# Tuning a minibinder against a bacterial RrF2 family transcriptional regulator

Target sequence, which may be one domain of the regulator: MQITRTEEYALRGLVFLARQPPEKVTLVSEISKEQKIPEAFLAKIFQRLSKAGLLRSIRGANGGFSLGRPANRITMKEVMEALEGPIGLSRCLVREGECEEEAVCPLHPIWEELQHRFVEVLDGTTVEDLAKRMVRDGRRGRG

Starting binder, 92 residues: SLANLDEVRAEMVAALRELLRRVPEEETEIREYLKLIILSVEDGDSMRMIYKLLKEMYAVAKRIGDEELAEAVAALVEVAEEKAEEEEAANQ

Folding the sequences together gives this model.
């Protein structure tokens, strides 16, 4: 399983917004430029996040996006599920009964444990956590 | 004309899915673009939005030098632009 480009862009966009003043409405074009994400691609991603309540969309000449909830209340799990649906490491973990060999499969308990740990990390990691990890280099120079 | 935009949308999805089927799995950027455009069509987004996404896909295809992909996407760009203009004219 791999983090998709769509998920990467979504998280980078959300982290960018988390670093803005809480009430600032930010244009998609500004985020696109600063994060080097194709503008239409980012706009579609943000439309999906807004539908999920993770962003707030503001229309008009001064429109744009802001976080739909505080950054410490938006988890990576929620972002990924808003874009890709329920998280599953294998087919037999996404839907009960998908693996007809479940009862005798030696791999199933391993996939269950790995999925549990994966989901725990994602559900325990917020946009605020990610924003703090992207703190700039401690060097303080001007010019 | 505006005749049967639903049919045009269905034809676009079919074409995009065929392109997705042919793109190698390691070409993750291209595959992600195709998937998002399909989602945009299925979500009922305006043809103008779909056009903008297709234009970005075209730019990616040109950047990597995949002329066959660029030509296929260019054909979709033309359809999306024509239908976007028709949608916008109908809403005035």

Computation, not experiment, underlies every structure and every effect on binding described here.

The site has two parts. One is T4, R5 and T6, near the target's N terminus. The other begins at the target's loop residue P38 and runs along a helix, from E39, A40 and F41 through A43 to K44, Q47 and R48. Its surface offers nonpolar side chains near the start and positive charge farther along.

The binder meets this site with helices 2 and 3 and the loop between them. Its E29 and E32 face the N-terminal patch, while its Y33 and E56 sit by the start of the target helix. Binder L36, L39, S40, D43, D45, M49 and L53 gather around target K44. Each step mutates the best design so far and is compared with it.

## Step 1: Y33W/S40A/E56K

There is reason to expect that Y33W/S40A/E56K makes binding much weaker. In the starting binder, Y33 rests against target P38 and F41, S40 touches target K44, and E56 hydrogen bonds to the target backbone at E39, A40 and F41. The mutations enlarge a ring, remove a hydroxyl and reverse a charge. The variant cannot be placed reliably on the target, and no single mutation can be blamed. The starting design stays.

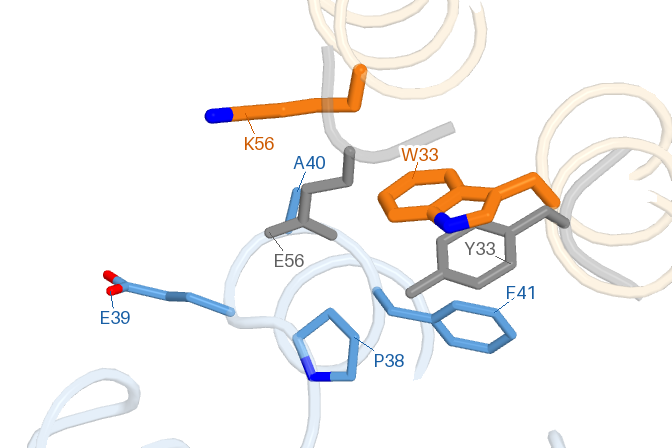
Binder mutations E56K and Y33W beside target P38, E39, A40 and F41, with old side chains in gray, new ones in orange and target residues in blue. Here and below, any dashes link polar atoms that lie close in one sampled model; the description keeps to bonds found in a majority of the models.

## Step 2: E29L/D43A/E56A

Per the model, E29L/D43A/E56A probably lowers affinity sharply. Three binder carboxylates go at once: E29, which lies against target R5; D43, which forms salt bridges with target K44 and R48; and E56, with its bonds to the target backbone. No dependable complex emerges. Lost polar pairing is a plausible cause, though the three effects cannot be separated. None is kept.

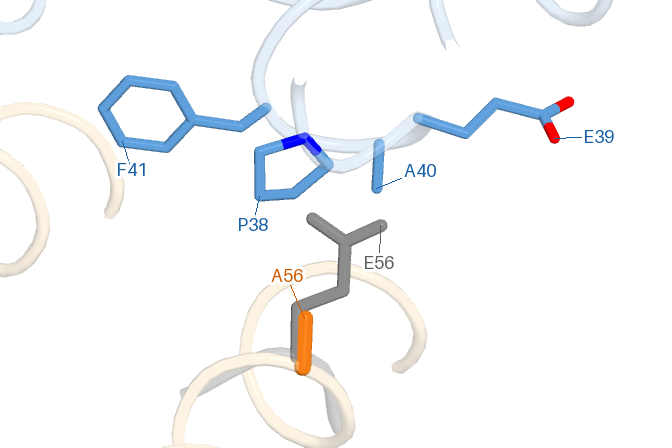
E56A near target P38, E39, A40 and F41, with the variant laid onto the earlier design's pose.

## Step 3: E32Y

Computed binding places E32Y far below the best design so far. On binder helix 2, E32 contacts target T4 and R5 and hydrogen bonds to T6, although it sits near the like charge of target E84. Tyrosine touches T4 and E84 but loses the T6 bond.

Elsewhere, binder E29 gains a salt bridge with target R5 and binder Y33 gains a hydrogen bond and packing with target Y9, while binder E56 loses its backbone bonds. The lost bonds seem to outweigh both the new contacts and any relief from repulsion, and E32 stays.

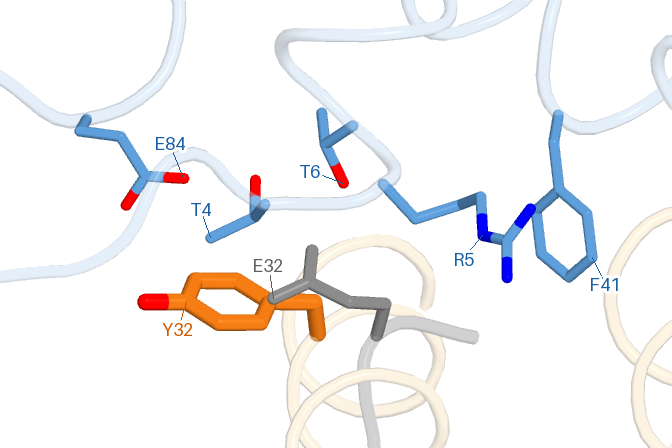
E32Y with target T4, R5, T6, F41 and E84.

## Step 4: E56R

Should the binder carry E56R, its affinity is predicted to fall steeply. From binder helix 3, E56 reaches the first turn of the target helix. Such a turn exposes backbone NH groups and carries a partial positive charge, both of which suit a carboxylate. Arginine is long, positive and a hydrogen bond donor, so it is probably a poor match. The variant has no trustworthy placement and is dropped.

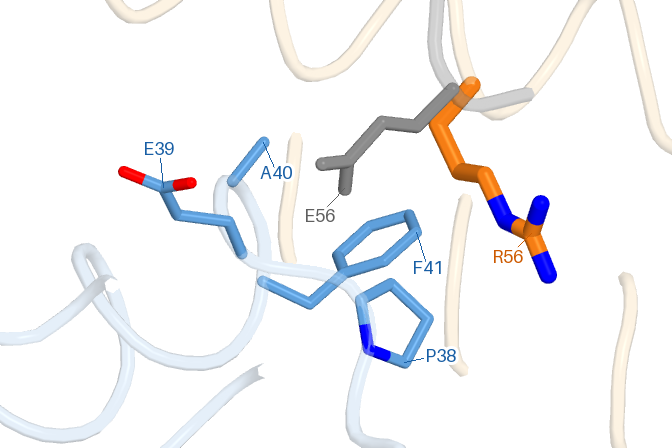
E56R with target P38, E39, A40 and F41.

## Step 5: T28P/Y33V/E56L

Predicted binding by T28P/Y33V/E56L trails far behind that of the best design so far. Binder T28 has no steady target contact, but proline could alter helix 2. Valine removes the ring that meets target P38 and F41, and leucine's side chain cannot hydrogen bond to the target backbone. With the bound arrangement uncertain, these remain possibilities, and the starting design stands.

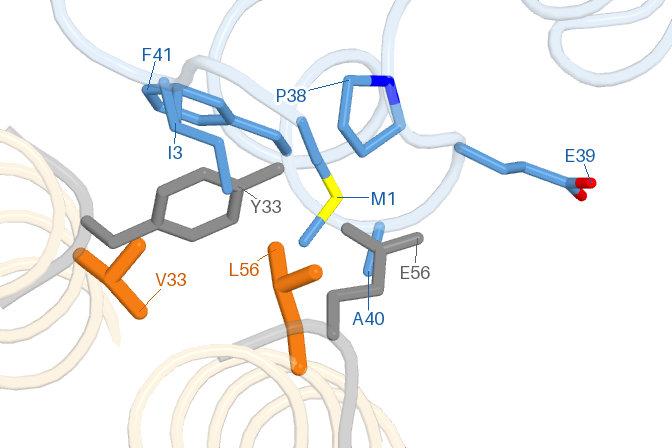
E56L and Y33V with target M1, I3, P38, E39, A40 and F41.

## Step 6: L36N/M49F/E56H

There is reason to expect that L36N/M49F/E56H weakens binding greatly. Binder L36 lies against target F41 and K44, and binder M49 against target A43 and K44. The first becomes polar, the second becomes bulkier and stiffer, and position 56 loses its carboxylate. Any of these might explain why the model finds no convincing fit. All are discarded.

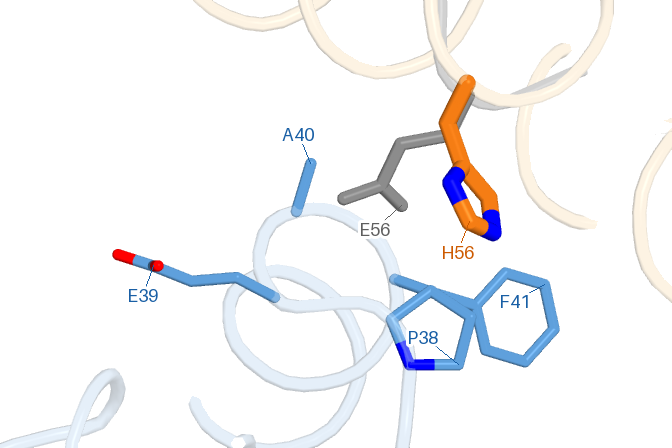
E56H near target P38, E39, A40 and F41, with the variant laid onto the earlier design's pose.

## Step 7: S40E

Per the model, S40E probably causes a large drop in affinity. S40, on binder helix 2, touches target K44, so an acid might look attractive. However, binder D43 and D45 already pair with that lysine, and a longer, charged side chain may crowd or repel them. There is no reliable complex to check this against. Serine stays.

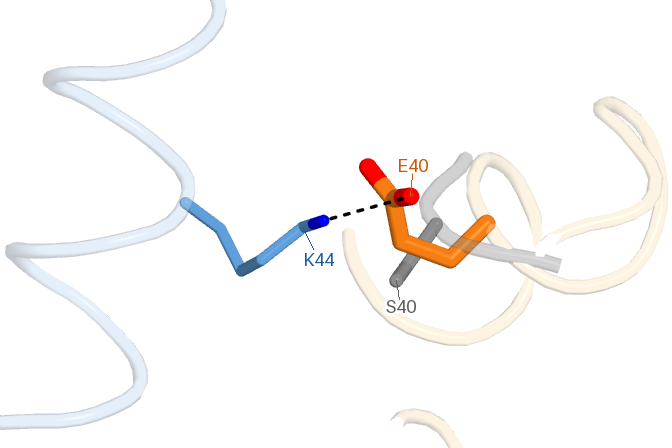
S40E beside target K44.

## Step 8: E56M

Computed binding puts E56M below the best design so far. Methionine makes contact with target P38 and F41, but the hydrogen bonds to the target backbone are gone. The setback is smaller than with arginine, which suggests that a neutral side chain can fit here, although its packing does not make up for the bonds. Glutamate is retained.

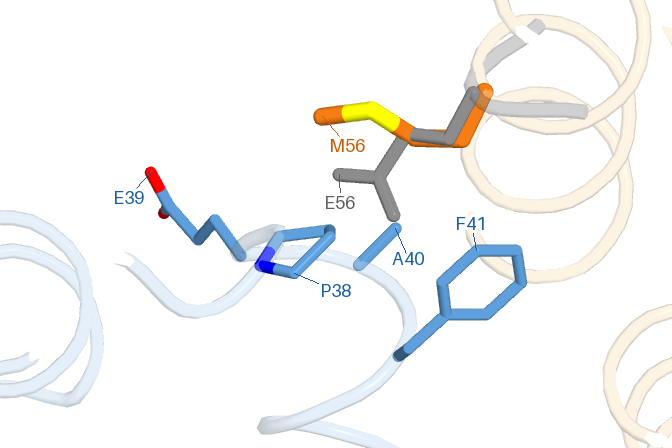
E56M with target P38, E39, A40 and F41.

## Step 9: Y33F/S40N/K52R

Should the binder carry Y33F/S40N/K52R, its affinity is expected to fall a long way. Each mutation looks mild: Y33 loses a hydroxyl, S40 grows beside target K44, and K52, which only grazes target A40, keeps its charge. Yet the variant cannot be positioned with confidence. Crowding at position 40 would agree with S40E, but this step does not isolate it. Nothing carries forward.

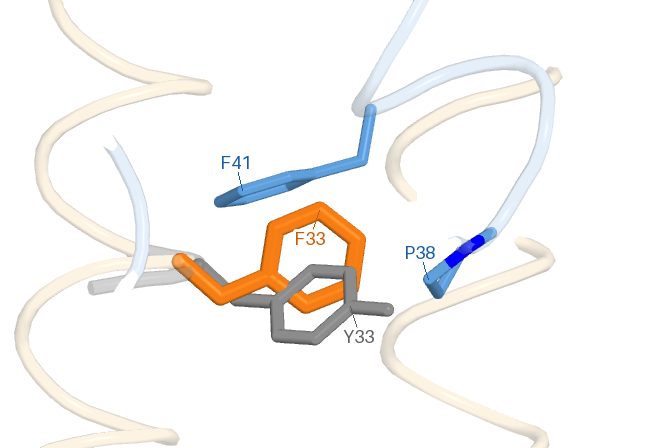
Y33F near target P38 and F41, with the variant laid onto the earlier design's pose.

## Step 10: Y33L

Modelled binding by Y33L trails that of the best design so far. Tyrosine on binder helix 2 spans target P38 and F41, whereas leucine reaches only F41. Binder L53 and E56 pick up contact with F41, apparently without compensating. A broad ring may cover the proline and phenylalanine better than a branched side chain does. Y33 stays.

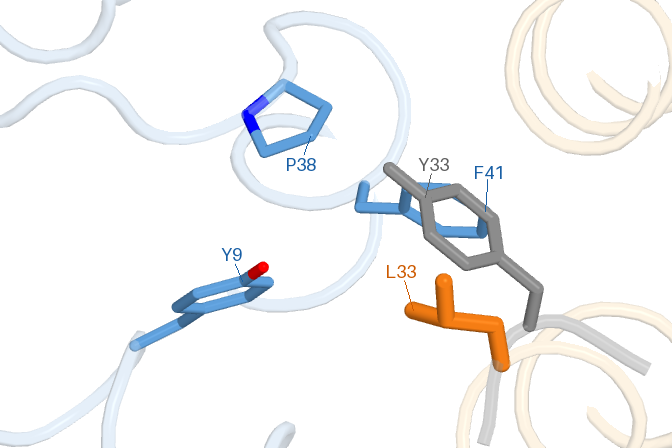
Y33L with target Y9, P38 and F41.

## Step 11: M49Y

There is reason to expect that M49Y makes binding much weaker. On binder helix 3, tyrosine keeps methionine's contacts with target A43 and K44, adds A40, and hydrogen bonds to the backbone of A40 and K44. However, binder D43 loses its salt bridge with target R48, and binder L53 loses touch with K44. The ring may win its own contacts at its neighbours' expense. M49 is retained.

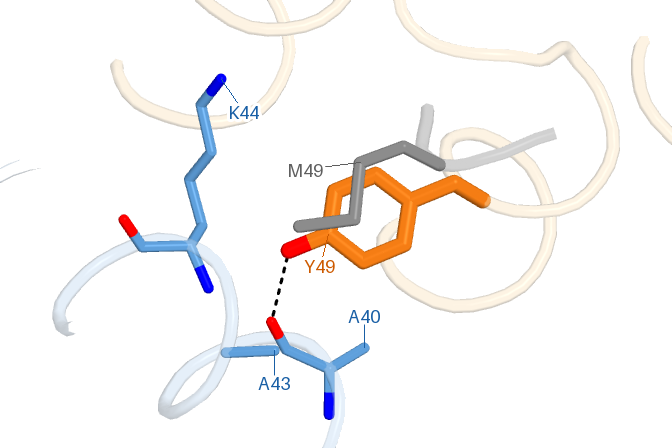
M49Y with target A40, A43 and K44.

## Step 12: A3G/D6G/V8T

Per the model, A3G/D6G/V8T probably boosts affinity. These positions lie in the binder's opening loop and helix 1, with no steady target contact before or after. At the interface, binder E32 trades contact with target T4 for F41. The contacts do not explain the gain, and no one mutation can take the credit. All three carry forward in the new best design so far.

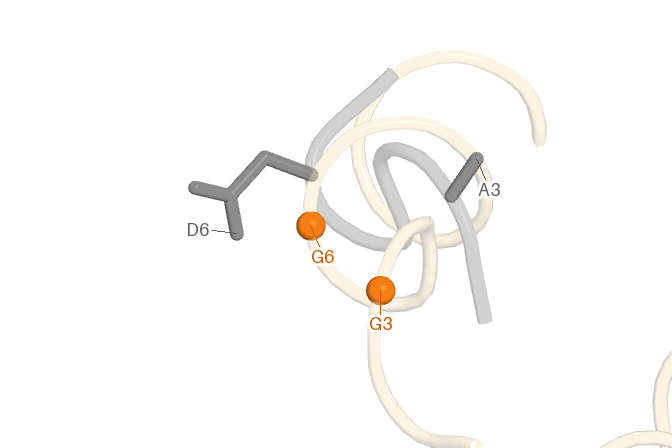
A3G and D6G, with no target residue close enough to be drawn.

## Step 13: S1N

Computed binding places S1N about level with the best design so far. Neither serine nor asparagine at the binder's first position holds a contact with the target, so little change is unsurprising. The mutation is not kept.

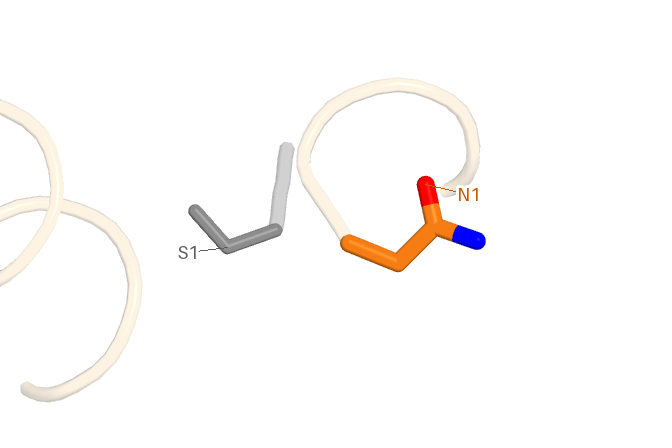
S1N, with no target residue close enough to be drawn.

## Step 14: A59P

Should the binder carry A59P, its affinity is predicted to rise. Position 59, in binder helix 3, has no steady target contact as either residue. Elsewhere, binder T28 gains a hydrogen bond to target R5, and binder E32 gains a salt bridge with R5 and regains contact with target T4.

Proline usually strains or bends a helix, so it may here adjust how the binder presents helix 2, though that is only an inference. A59P joins A3G/D6G/V8T in the best design so far.

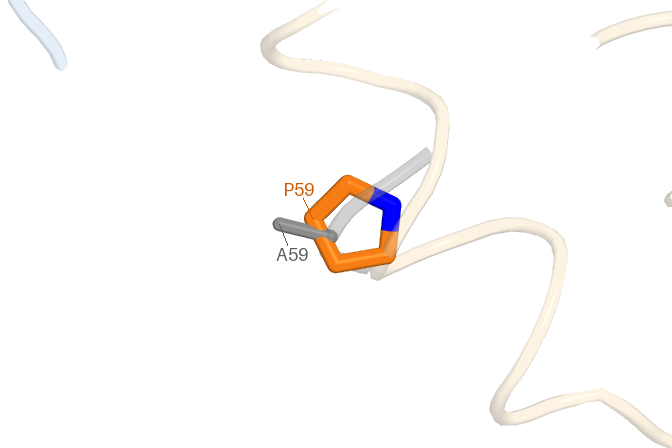
A59P, with no target residue close enough to be drawn.

## Step 15: T28F/L39A/M49L

Predicted binding by T28F/L39A/M49L falls short of that of the best design so far. Binder F28 loses threonine's bond to target R5 and only brushes Q2. Binder L39 lies against target K44 and R48, but alanine scarcely reaches K44. Binder L49 makes only glancing contact where methionine meets target A43, K44 and Q47.

The salt bridge with R5 also passes from binder E32 to E29, and binder D43 loses its bridge with R48. The interface seems to loosen in several places, and the set is dropped.

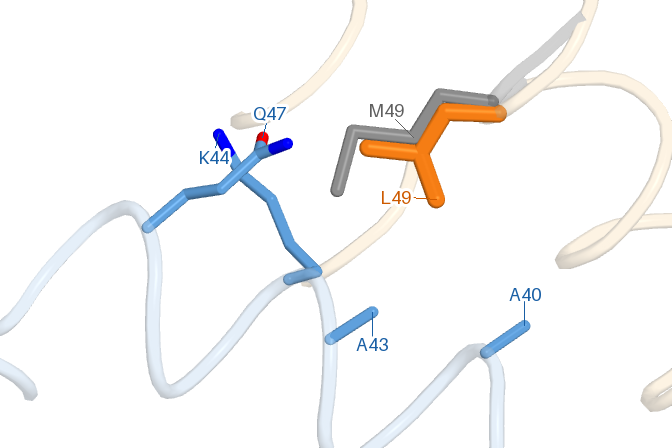
M49L with target A40, A43, K44 and Q47.

## Step 16: E29L/L36G/E56L

There is reason to expect that E29L/L36G/E56L makes binding far weaker. The binder is modelled in a different pose: its L29 meets target R117 and F118, its G36 skims W111, and its L56 meets I87. Removing both the leucine against target F41 and K44 and the glutamate's backbone bonds may leave too little to hold the original site. The variant is set aside.

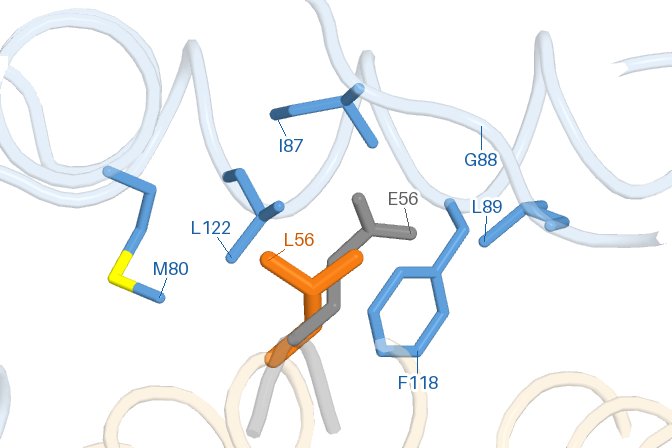
E56L with target M80, I87, G88, L89, F118 and L122, with the earlier binder laid onto the variant's pose.

## Step 17: D43N

Per the model, D43N probably lowers affinity greatly. In the best design so far, D43 on binder helix 2 forms salt bridges with target K44, R48 and K51. Asparagine is similar in size but neutral, and it keeps only a faint contact with K44. Binder E32 also loses its bridge with target R5 and its contact with F41, and binder L39 parts from K44. Charge therefore seems to be what matters at position 43, and aspartate stays.

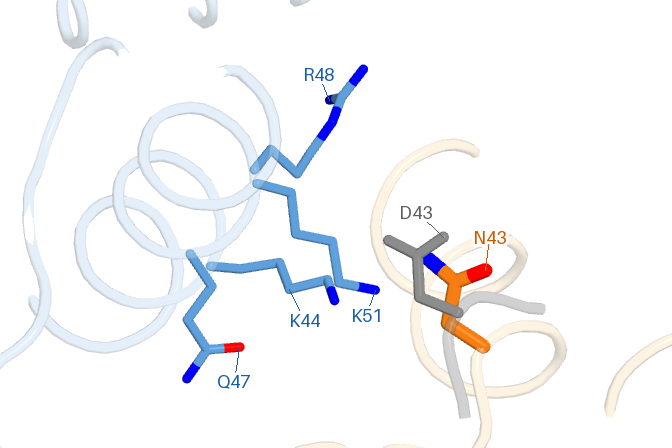
D43N with target K44, Q47, R48 and K51.

## Step 18: E56L

Computed binding places E56L below the best design so far. Leucine lies against target P38, A40 and F41 but cannot make glutamate's hydrogen bonds. Binder T28 also loses its bond to target R5, and binder E32 and M49 lose contact with target F41 and Q47, respectively. As with methionine, nonpolar contact appears an incomplete substitute for the carboxylate. E56 is retained.

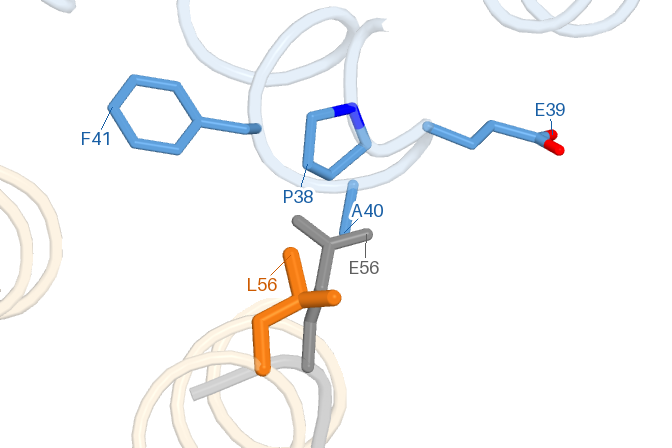
E56L with target P38, E39, A40 and F41.

## The final design and what the target wants

The best design overall carries A3G/D6G/V8T/A59P: SLGNLGETRAEMVAALRELLRRVPEEETEIREYLKLIILSVEDGDSMRMIYKLLKEMYPVAKRIGDEELAEAVAALVEVAEEKAEEEEAANQ

Its interface is modelled with confidence, and it is predicted to bind far better than the start. None of its mutated residues steadily touches the target, so their effects are presumably indirect.

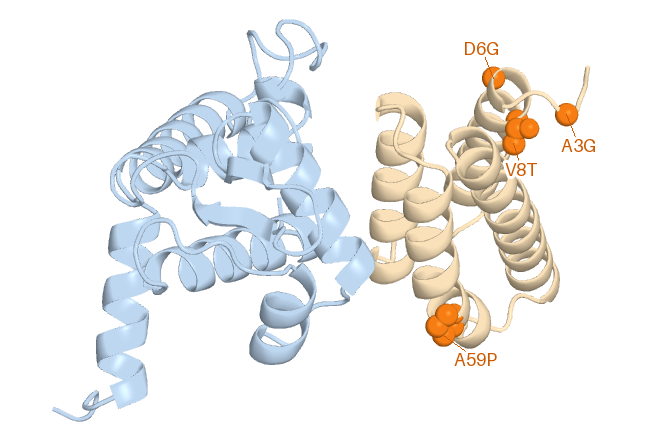
The whole final complex, with the target in pale blue, the binder in pale orange and the changes A3G/D6G/V8T/A59P as orange spheres.

The predictions favor three acidic anchors on the binder: E32 at target T4, R5 and T6; D43 among target K44, R48 and K51; and E56 against the target backbone at E39, A40 and F41. Between them, they favor tyrosine over leucine at binder position 33, beside target F41, and a small serine at 40 and flexible methionine at 49, both beside target K44. Binder L36, L39 and L53 add nonpolar packing, and T28 and D45 add polar contacts, though none of these is tested alone.

The predictions argue against neutralizing or reversing an anchor's charge, adding glutamate at 40 or placing tyrosine at 49. A new contact is best judged by what it costs the rest of the interface, and positions away from the target are worth exploring while the anchors stay in place.